# Fitting a helical minibinder to a DUF1801 domain

A binder for this site must cover aromatic side chains while satisfying the charged and polar groups right beside them. The target, a DUF1801 domain-containing protein from Quadrisphaera, presents tryptophans, tyrosines, arginines and serines across its strands and loops. Burying nonpolar surface releases water, but burying a polar group without a partner costs energy.

Target sequence: MGTPKTRRTGFDLAPFLDALPAARREKARRLAEVFAEATGERPVLWGSIVGFGTTTTASGGRTHEWPAVGFAVRGTRLALYGLRGSQDADELLTRLGPHEGAVSCVYLKGVDDVDIGVLTELVRRGHARSAVPGPAGDPRQPSA

Starting 70-residue minibinder: NPKMTKRERQINLLKTAMAMYKDAFDDYIEAVKEAKDGSKEEREKLRKMREELEYIAEKIKDIKKDLKQQ

Predicted complex (target, then binder):
Amino acid sequence: MGTPKTRRTGFDLAPFLDALPAARREKARRLAEVFAEATGERPVLWGSIVGFGTTTTASGGRTHEWPAVGFAVRGTRLALYGLRGSQDADELLTRLGPHEGAVSCVYLKGVDDVDIGVLTELVRRGHARSAVPGPAGDPRQPSA
Amino acid sequence: NPKMTKRERQINLLKTAMAMYKDAFDDYIEAVKEAKDGSKEEREKLRKMREELEYIAEKIKDIKKDLKQQ
């Protein structure tokens, strides 16, 4: 087994969606649209995770890139990452509609069951808390 | 409207990374159960899933180390 070199594995959702079971494709597409609109970011694949925006950590004297917000298709559920942890986000989550929550993430069975406005705002806030600007000198990158 | 401290953000990041790991691990175990023939394609899929798990585990370790330094 080789040592991991990078976690960004792709920029094109079409092959990712095509590899999903058909029952999951439309749900994943709709969720990607919500994330893209809420963040203004292009989707970036990080292994199994569809990420929007980049955050960094400065641990061990090194800087590591990590998706700012994102989701994954996990069996019959959609796992949403990066939306929780602040008091305002956790309060807003109580208005989302049906979901399962672990302490740090949100699991949905589908997008149709939830309040899309609330979901969009949760994603927007998660991105705003975490995302760093893109490469220096690129004015096309969103800024916080 | 209290802002999250650096430590609070790092704890939240740790919890998120742990959830990502658990979810990815469950997917990996299911993929192992479904792999029948050991084809090149199946082995490559499993290898990539292991690489993802290793990356998340390294991130968790780094966040924990950083939290101990605060």

All structures and outcomes here are computed predictions, and none has been tested experimentally.

Initially, the binder's first helix lay against the target's Arg74, Tyr81, Val103 and Tyr107, while its second passed Ser48, Trp66 and Ser59. At each step a script mutated the baseline, the best design so far. Mutations always refer to the binder.

## Step 1. M20R/E51Q/Y55R/I56K

With M20R/E51Q/Y55R/I56K, the predicted hold on the target became far looser, and the variant could not be placed reliably. The binder's Met20, Tyr55 and Ile56 had all rested against the target's Trp66, whereas Glu51 was peripheral. Surrounding that ring with three positive charges probably spoiled a largely nonpolar contact.

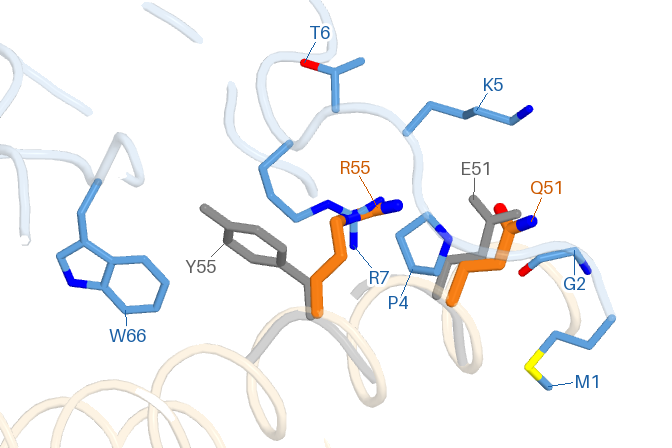
Y55R and E51Q laid onto the earlier pose near the target's Pro4, Arg7 and Trp66, with old side chains gray, new ones orange and target residues blue. Only one of the repeated predictions is pictured each time, with dashes for its possible hydrogen bonds; only those that persist from model to model count as bonds in the text.

## Step 2. E52F/E54Q

Between the baseline and E52F/E54Q, the baseline was predicted to bind far better. On helix 2, Glu52 had hydrogen-bonded to the side chain and backbone of the target's Ser48. Phenylalanine reached the target's Trp46 and Ile49 but could not replace those bonds, a possible cost. The binder's Gln54 made no lasting contact.

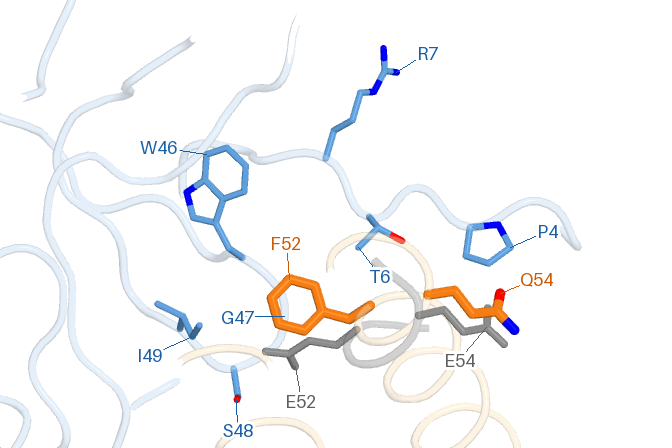
E52F and E54Q near the target's Trp46, Ser48 and Ile49.

## Step 3. E41L/E52F

The computed verdict on E41L/E52F was greatly reduced binding. The binder's position 41 stayed clear of the target, and Phe52 again traded the target's Ser48 for Trp46 and Ile49. The binder's Tyr55 and Ile56 also slipped off the target's Trp66, suggesting that the new ring fitted at its neighbors' expense.

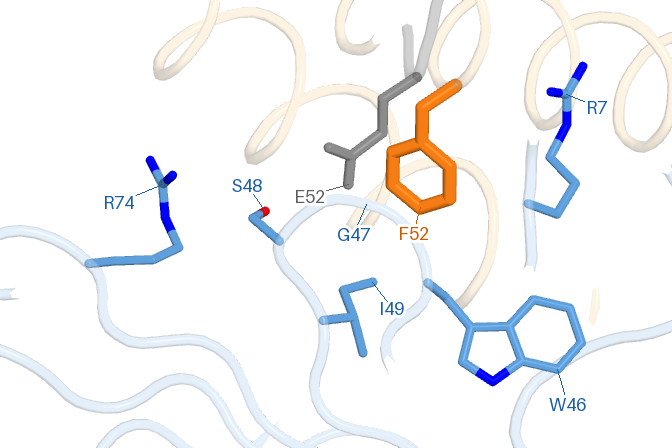
E52F beside the target's Trp46, Gly47, Ser48 and Ile49.

## Step 4. E52I/E54F/I56L/D62K

E52I/E54F/I56L/D62K was predicted to lower affinity sharply, and no dependable binding arrangement emerged. These helix 2 mutations removed the hydrogen-bonding partner of the target's Ser48, reshaped a contact with its Trp66 and reversed a charge beside its Ser59. Their separate costs could not be resolved.

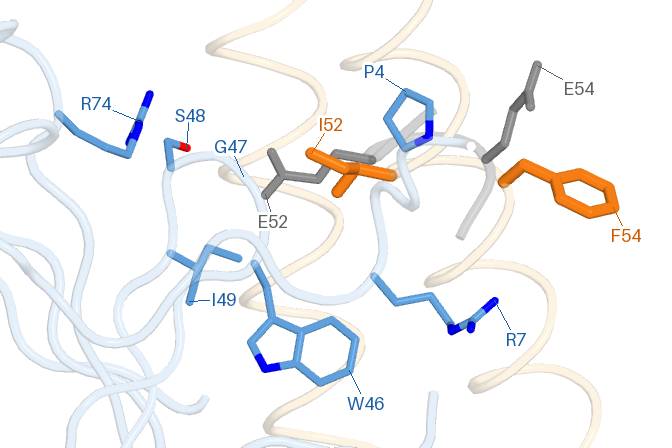
E52I and E54F with the target's Pro4, Trp46, Ser48 and Ile49.

## Step 5. E51F/E54D

The modelled effect of E51F/E54D on binding was roughly neutral, so the baseline stood. Both binder glutamates had merely grazed the target's N-terminal segment around Pro4, and neither replacement kept a contact. There was apparently little here to lose.

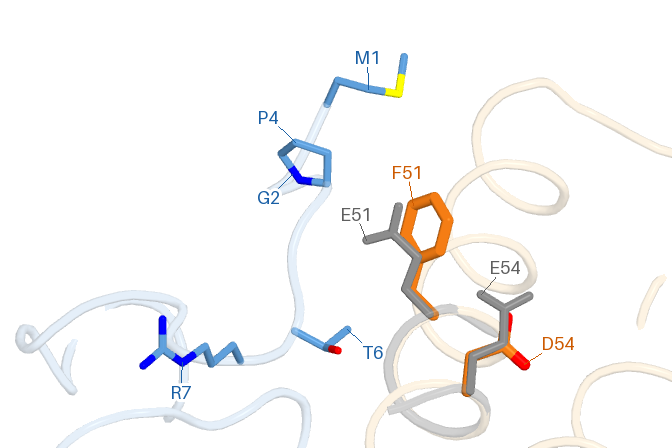
E51F and E54D near the target's Met1, Gly2 and Pro4.

## Step 6. A17G/R50F/E52R/I56L

A17G/R50F/E52R/I56L appeared strongly unfavorable to predicted binding. The binder's Arg52 touched the target's Gly47 but gave up Ser48, while its Leu56 and Tyr55 drew back from the target's Trp66. The binder's Phe50 found no partner, and Gly17 may have destabilized helix 1, since glycine favors helices much less than alanine does.

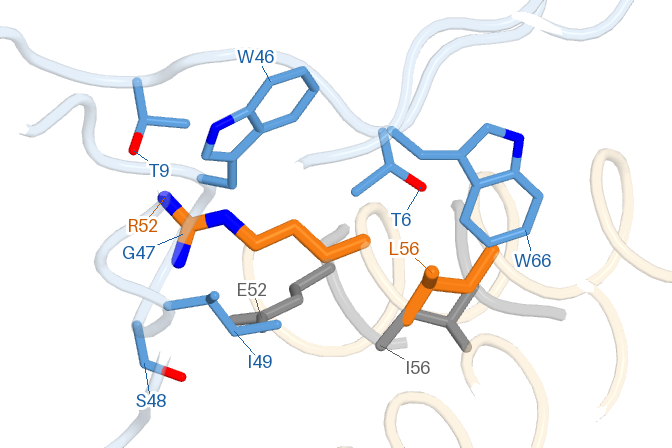
E52R and I56L near the target's Gly47, Ser48 and Trp66.

## Step 7. D23E/D37S/E51A/Y55K

D23E/D37S/E51A/Y55K greatly loosened the predicted hold. On helix 1, Asp23 had hydrogen-bonded to the target's Tyr81 and Tyr107; the longer glutamate kept only the Tyr107 bond. The binder shifted, and its positions 55 and 56 left the target's Trp66, either of which may have mattered. The binder's Ser37 and Ala51 lay outside the interface.

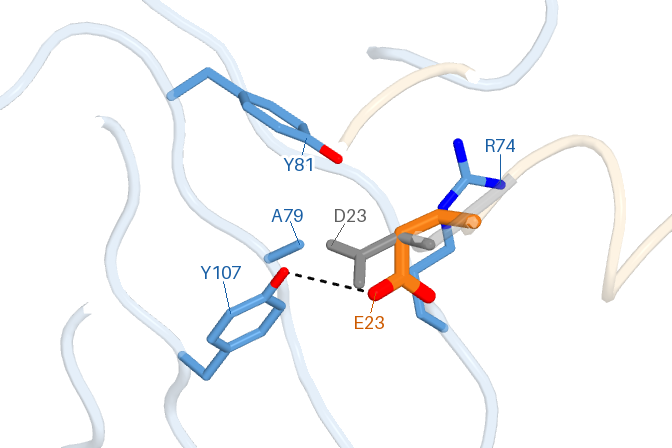
D23E with the target's Arg74, Tyr81 and Tyr107.

## Step 8. Y55Q/K59W

Neither Y55Q/K59W nor the baseline was clearly the better predicted binder, and the baseline stayed. The binder's Tyr55 had touched the target's Trp66 and bonded to its Glu65 backbone; glutamine bonded to the target's Thr6 instead. The binder's Trp59 met Trp66 as lysine had. Either the changes offset each other or neither mattered much.

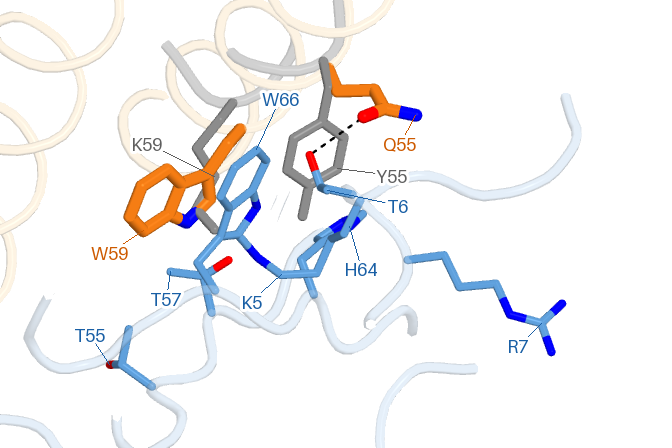
Y55Q and K59W near the target's Thr6, His64 and Trp66.

## Step 9. I56M/K59L

For I56M/K59L, the computed verdict was improved binding, and this variant became the baseline. Both new helix 2 residues lay against the target's Trp66, and Leu59 also reached its His64. Leucine can cover those rings without burying a charge, while methionine can flex to fit. That may have outweighed the binder's Tyr55 leaving Trp66, although neither mutation was tested alone.

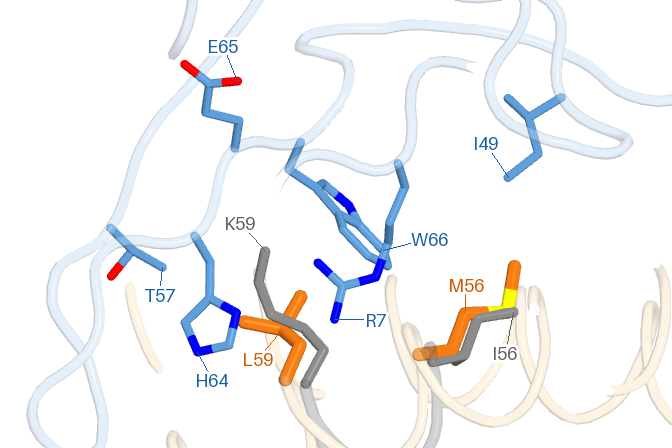
K59L and I56M beside the target's Thr57, His64 and Trp66.

## Step 10. E52F/E58P

E52F/E58P came out as strongly affinity-lowering in the prediction. The binder's Phe52 once more abandoned the target's Ser48 for Trp46 and Ile49. Its Pro58 gave up salt bridges to the target's Lys5 and Arg62 and, lacking a backbone NH, probably disturbed helix 2 as well.

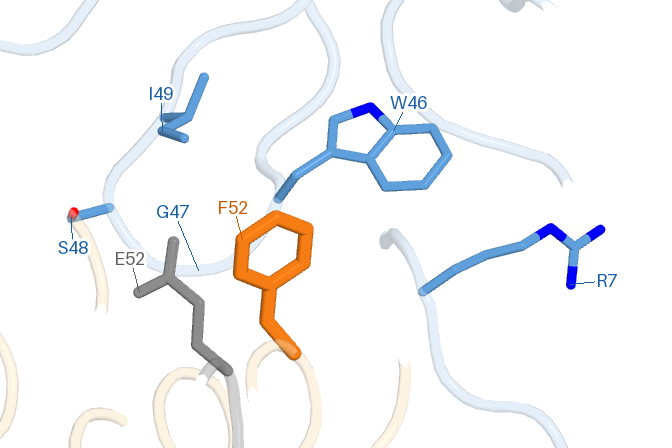
E52F with the target's Trp46, Ser48 and Ile49.

## Step 11. K15E/A24E

The predicted effect of K15E/A24E was strongly negative. On helix 1, Glu15 kept lysine's contacts with the target's Val103 and Ser104, and Glu24 gained a salt bridge to its Arg74. However, the binder's Glu52 lost the target's Ser48. Perhaps the added acid repelled it; the mutated residues' own contacts did not explain the decline.

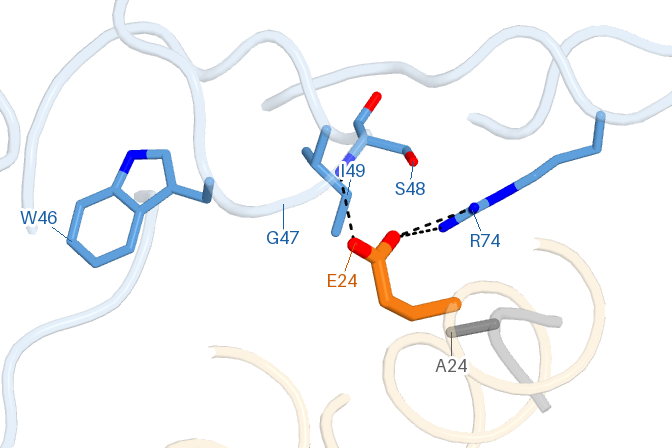
A24E near the target's Ser48 and Arg74.

## Step 12. K15N/E52T

In the model, K15N/E52T seemed highly unfavorable to binding. The binder's Asn15 still touched the target's Val103 but lost the backbone bond to Ser104. Its Thr52 only brushed the target's Trp46 and Gly47, apparently too short either to bond to Ser48 or to offer much nonpolar contact.

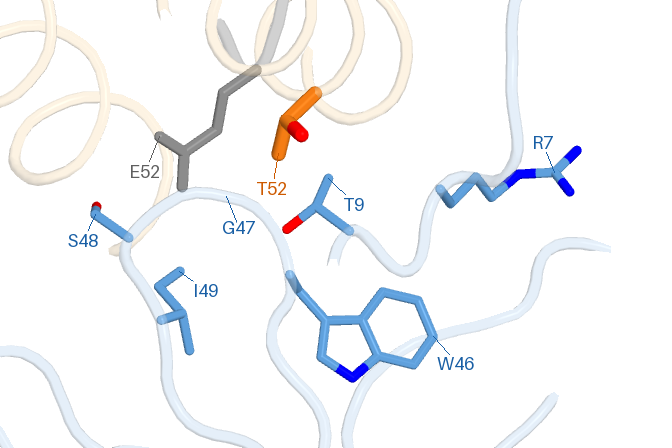
E52T near the target's Trp46, Gly47 and Ser48.

## Step 13. L13Q/D27N/E52F/Y55H

L13Q/D27N/E52F/Y55H tightened the predicted hold and became the baseline. The binder's Phe52 lay against the target's Trp46 and Ile49 as in earlier variants, but now its Asn27 took over hydrogen bonding to the target's Ser48. Whereas aspartate had formed a salt bridge with the target's Arg74, the amide bonded to Ser48, Arg74 and the Val73 backbone.

The binder's His55 also bonded to the target's Glu65 backbone, and its Gln13 stayed against Trp66 while leaving Thr57. Phenylalanine may have become affordable once Ser48 had another partner, but no variant isolated that pairing.

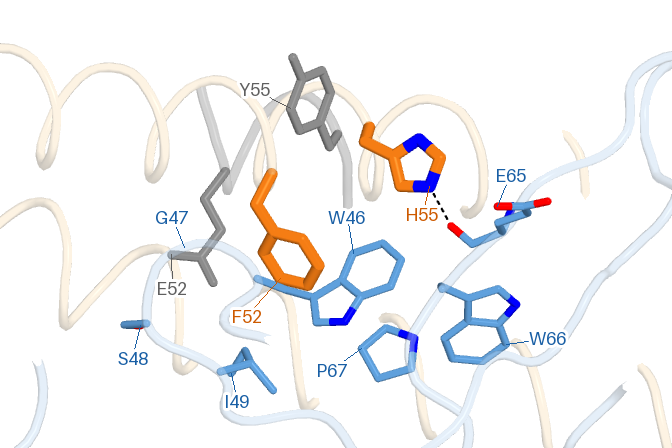
E52F and Y55H with the target's Trp46, Ile49, Glu65 and Trp66.

## Step 14. N27T/E58D/L59A/D66G

Compared with N27T/E58D/L59A/D66G, the baseline was the better predicted binder. The binder's Thr27 kept the target's Arg74 but lost Ser48 and Val73. Along helix 2, Asp58 fell short of the target's Arg62, Ala59 lost its Thr57, and Gly66 gave up bonds to its Ser59 and Gly60. Every side chain had shrunk, so the cost may have been shared.

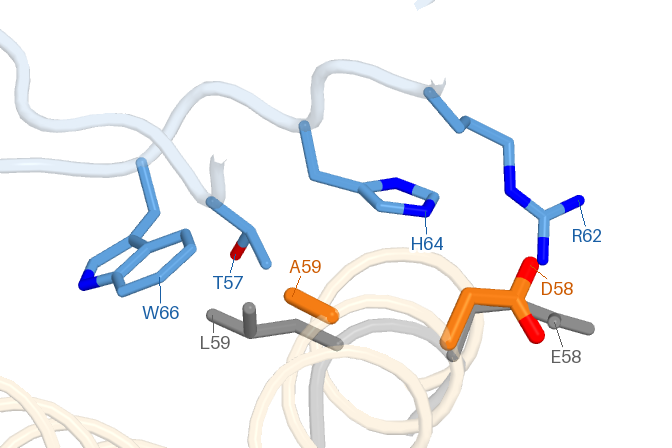
L59A and E58D near the target's Thr57, Arg62, His64 and Trp66.

## Step 15. Q13M/M20L/D23P/D62L

The verdict on Q13M/M20L/D23P/D62L was much weaker predicted binding, with no trustworthy placement on the target. Proline probably distorted helix 1 where Asp23 had engaged the target's Arg74 and Tyr81. Leucine could not reproduce the polar bonds from the binder's Asp62 to the target's Arg62 and His64. The other two mutations altered contacts with the target's Trp66, further blurring the cause.

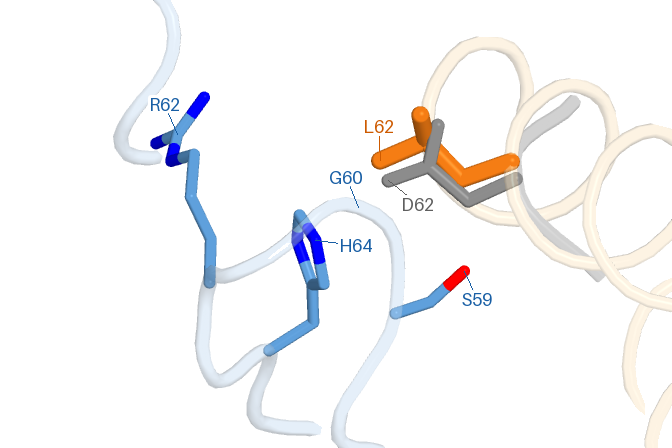
D62L with the target's Ser59, Gly60, Arg62 and His64.

## Step 16. K48Q/E58L

K48Q/E58L was predicted to roughly preserve affinity and was not carried forward. The binder's position 48 only skimmed the target's Gly47, before and after. Its Leu58 exchanged a salt bridge with the target's Arg62 for nonpolar contact with Arg62 and His64, suggesting that this bridge was replaceable.

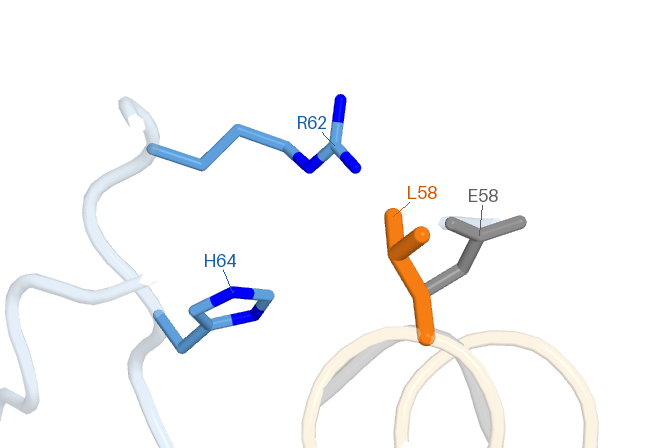
E58L beside the target's Arg62 and His64.

## Step 17. N12L/D26E/K48E/M56I

N12L/D26E/K48E/M56I had an essentially neutral computed effect, leaving the baseline in place. The binder's Leu12 gained contact with the target's Ser104, Glu26 touched Arg74 without the former salt bridge, and Glu48 remained peripheral. Its restored Ile56 still met the target's Trp66, hinting that methionine was not essential there.

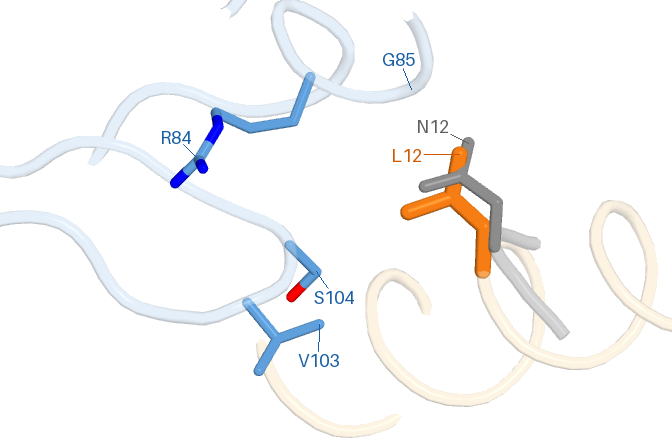
N12L near the target's Arg84, Gly85, Val103 and Ser104.

## Step 18. D23Q/D26K/E30D/E44D

D23Q/D26K/E30D/E44D seemed inconsequential for predicted binding and was not adopted. The binder's Gln23 and Lys26 surrendered salt bridges to the target's Arg74, and the lysine brought a like charge close to it. However, the binder's Asp30 kept a bridge, and Gln23 lay against the target's Ala72, Arg74 and Tyr81, which may have sufficed. The binder's Asp44 made no contact.

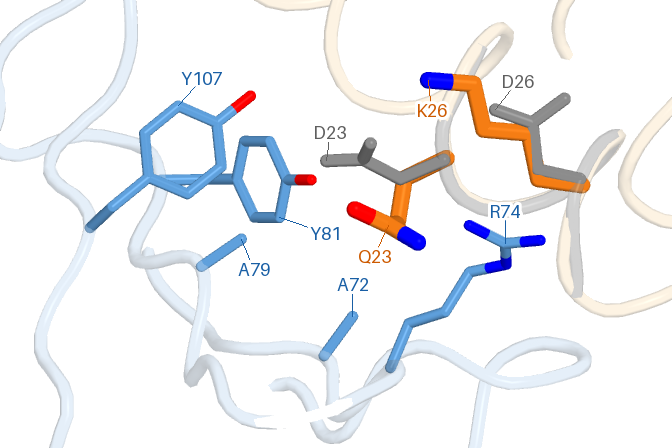
D23Q and D26K with the target's Ala72, Arg74 and Tyr81.

## Step 19. M20F/D23L/K48R/H55V

M20F/D23L/K48R/H55V left the predicted hold far looser. The binder's Phe20 and Leu23 spread onto the target's Ile49, but Leu23 could not bond to its Arg74 or Tyr81. The binder's Val55 lost the bond to the target's Glu65 backbone, and Arg48 stayed marginal. Since glutamine had been tolerated at binder position 23, covering polar groups with leucine was one plausible cost, crowding by Phe20 another.

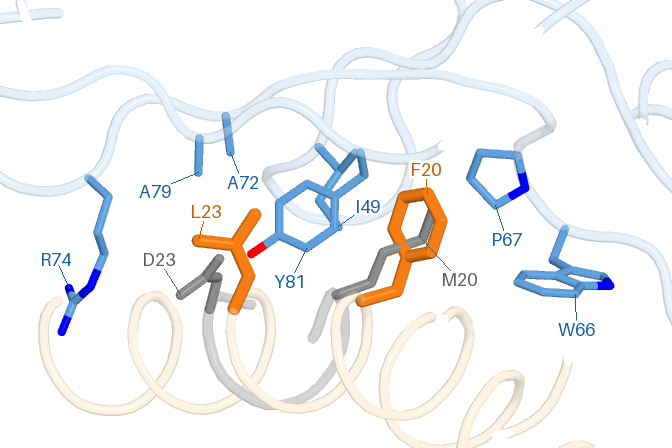
D23L and M20F with the target's Ile49, Trp66, Arg74 and Tyr81.

## The resulting design

The best design came from step 13 and carried L13Q/D27N/E52F/Y55H/I56M/K59L. It was predicted to bind far better than the start, with a confidently modelled interface.

Final sequence: NPKMTKRERQINQLKTAMAMYKDAFDNYIEAVKEAKDGSKEEREKLRKMREFLEHMAELIKDIKKDLKQQ

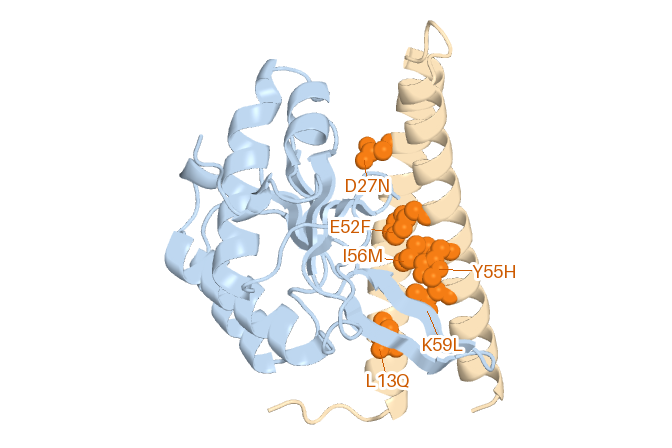
The final complex, with the target pale blue, the binder pale orange and side chains that differ from the start as orange spheres.

## What the predictions favor

The predictions favor covering the target's Trp66 with mostly nonpolar side chains: methionine at binder position 20, methionine or isoleucine at 56, and leucine at 59. They also favor a hydrogen-bonding partner for the target's Ser48, supplied by the binder's Glu52 or Asn27. Phe52 against the target's Trp46 and Ile49 was favored only in the combination that included Asn27 and His55, the latter bonding to the target's Glu65 backbone.

Around the target's Arg74 and Tyr81, they favor aspartate or glutamine at binder position 23 and an acid nearby, as at 30, though not every salt bridge seemed necessary. The binder's Asp62 and Asp66 suited the polar stretch around the target's Ser59, and its Lys15 by the target's Val103 was replaced only in variants that fared poorly. Binder positions 48, 51, 54 and 58 appeared more forgiving.

The predictions argue against prolines within the helices, clustered charges on the target's Trp66, and extra nonpolar contact that strands a polar group on the target. Because mutations always came in groups, each of these preferences remains an inference.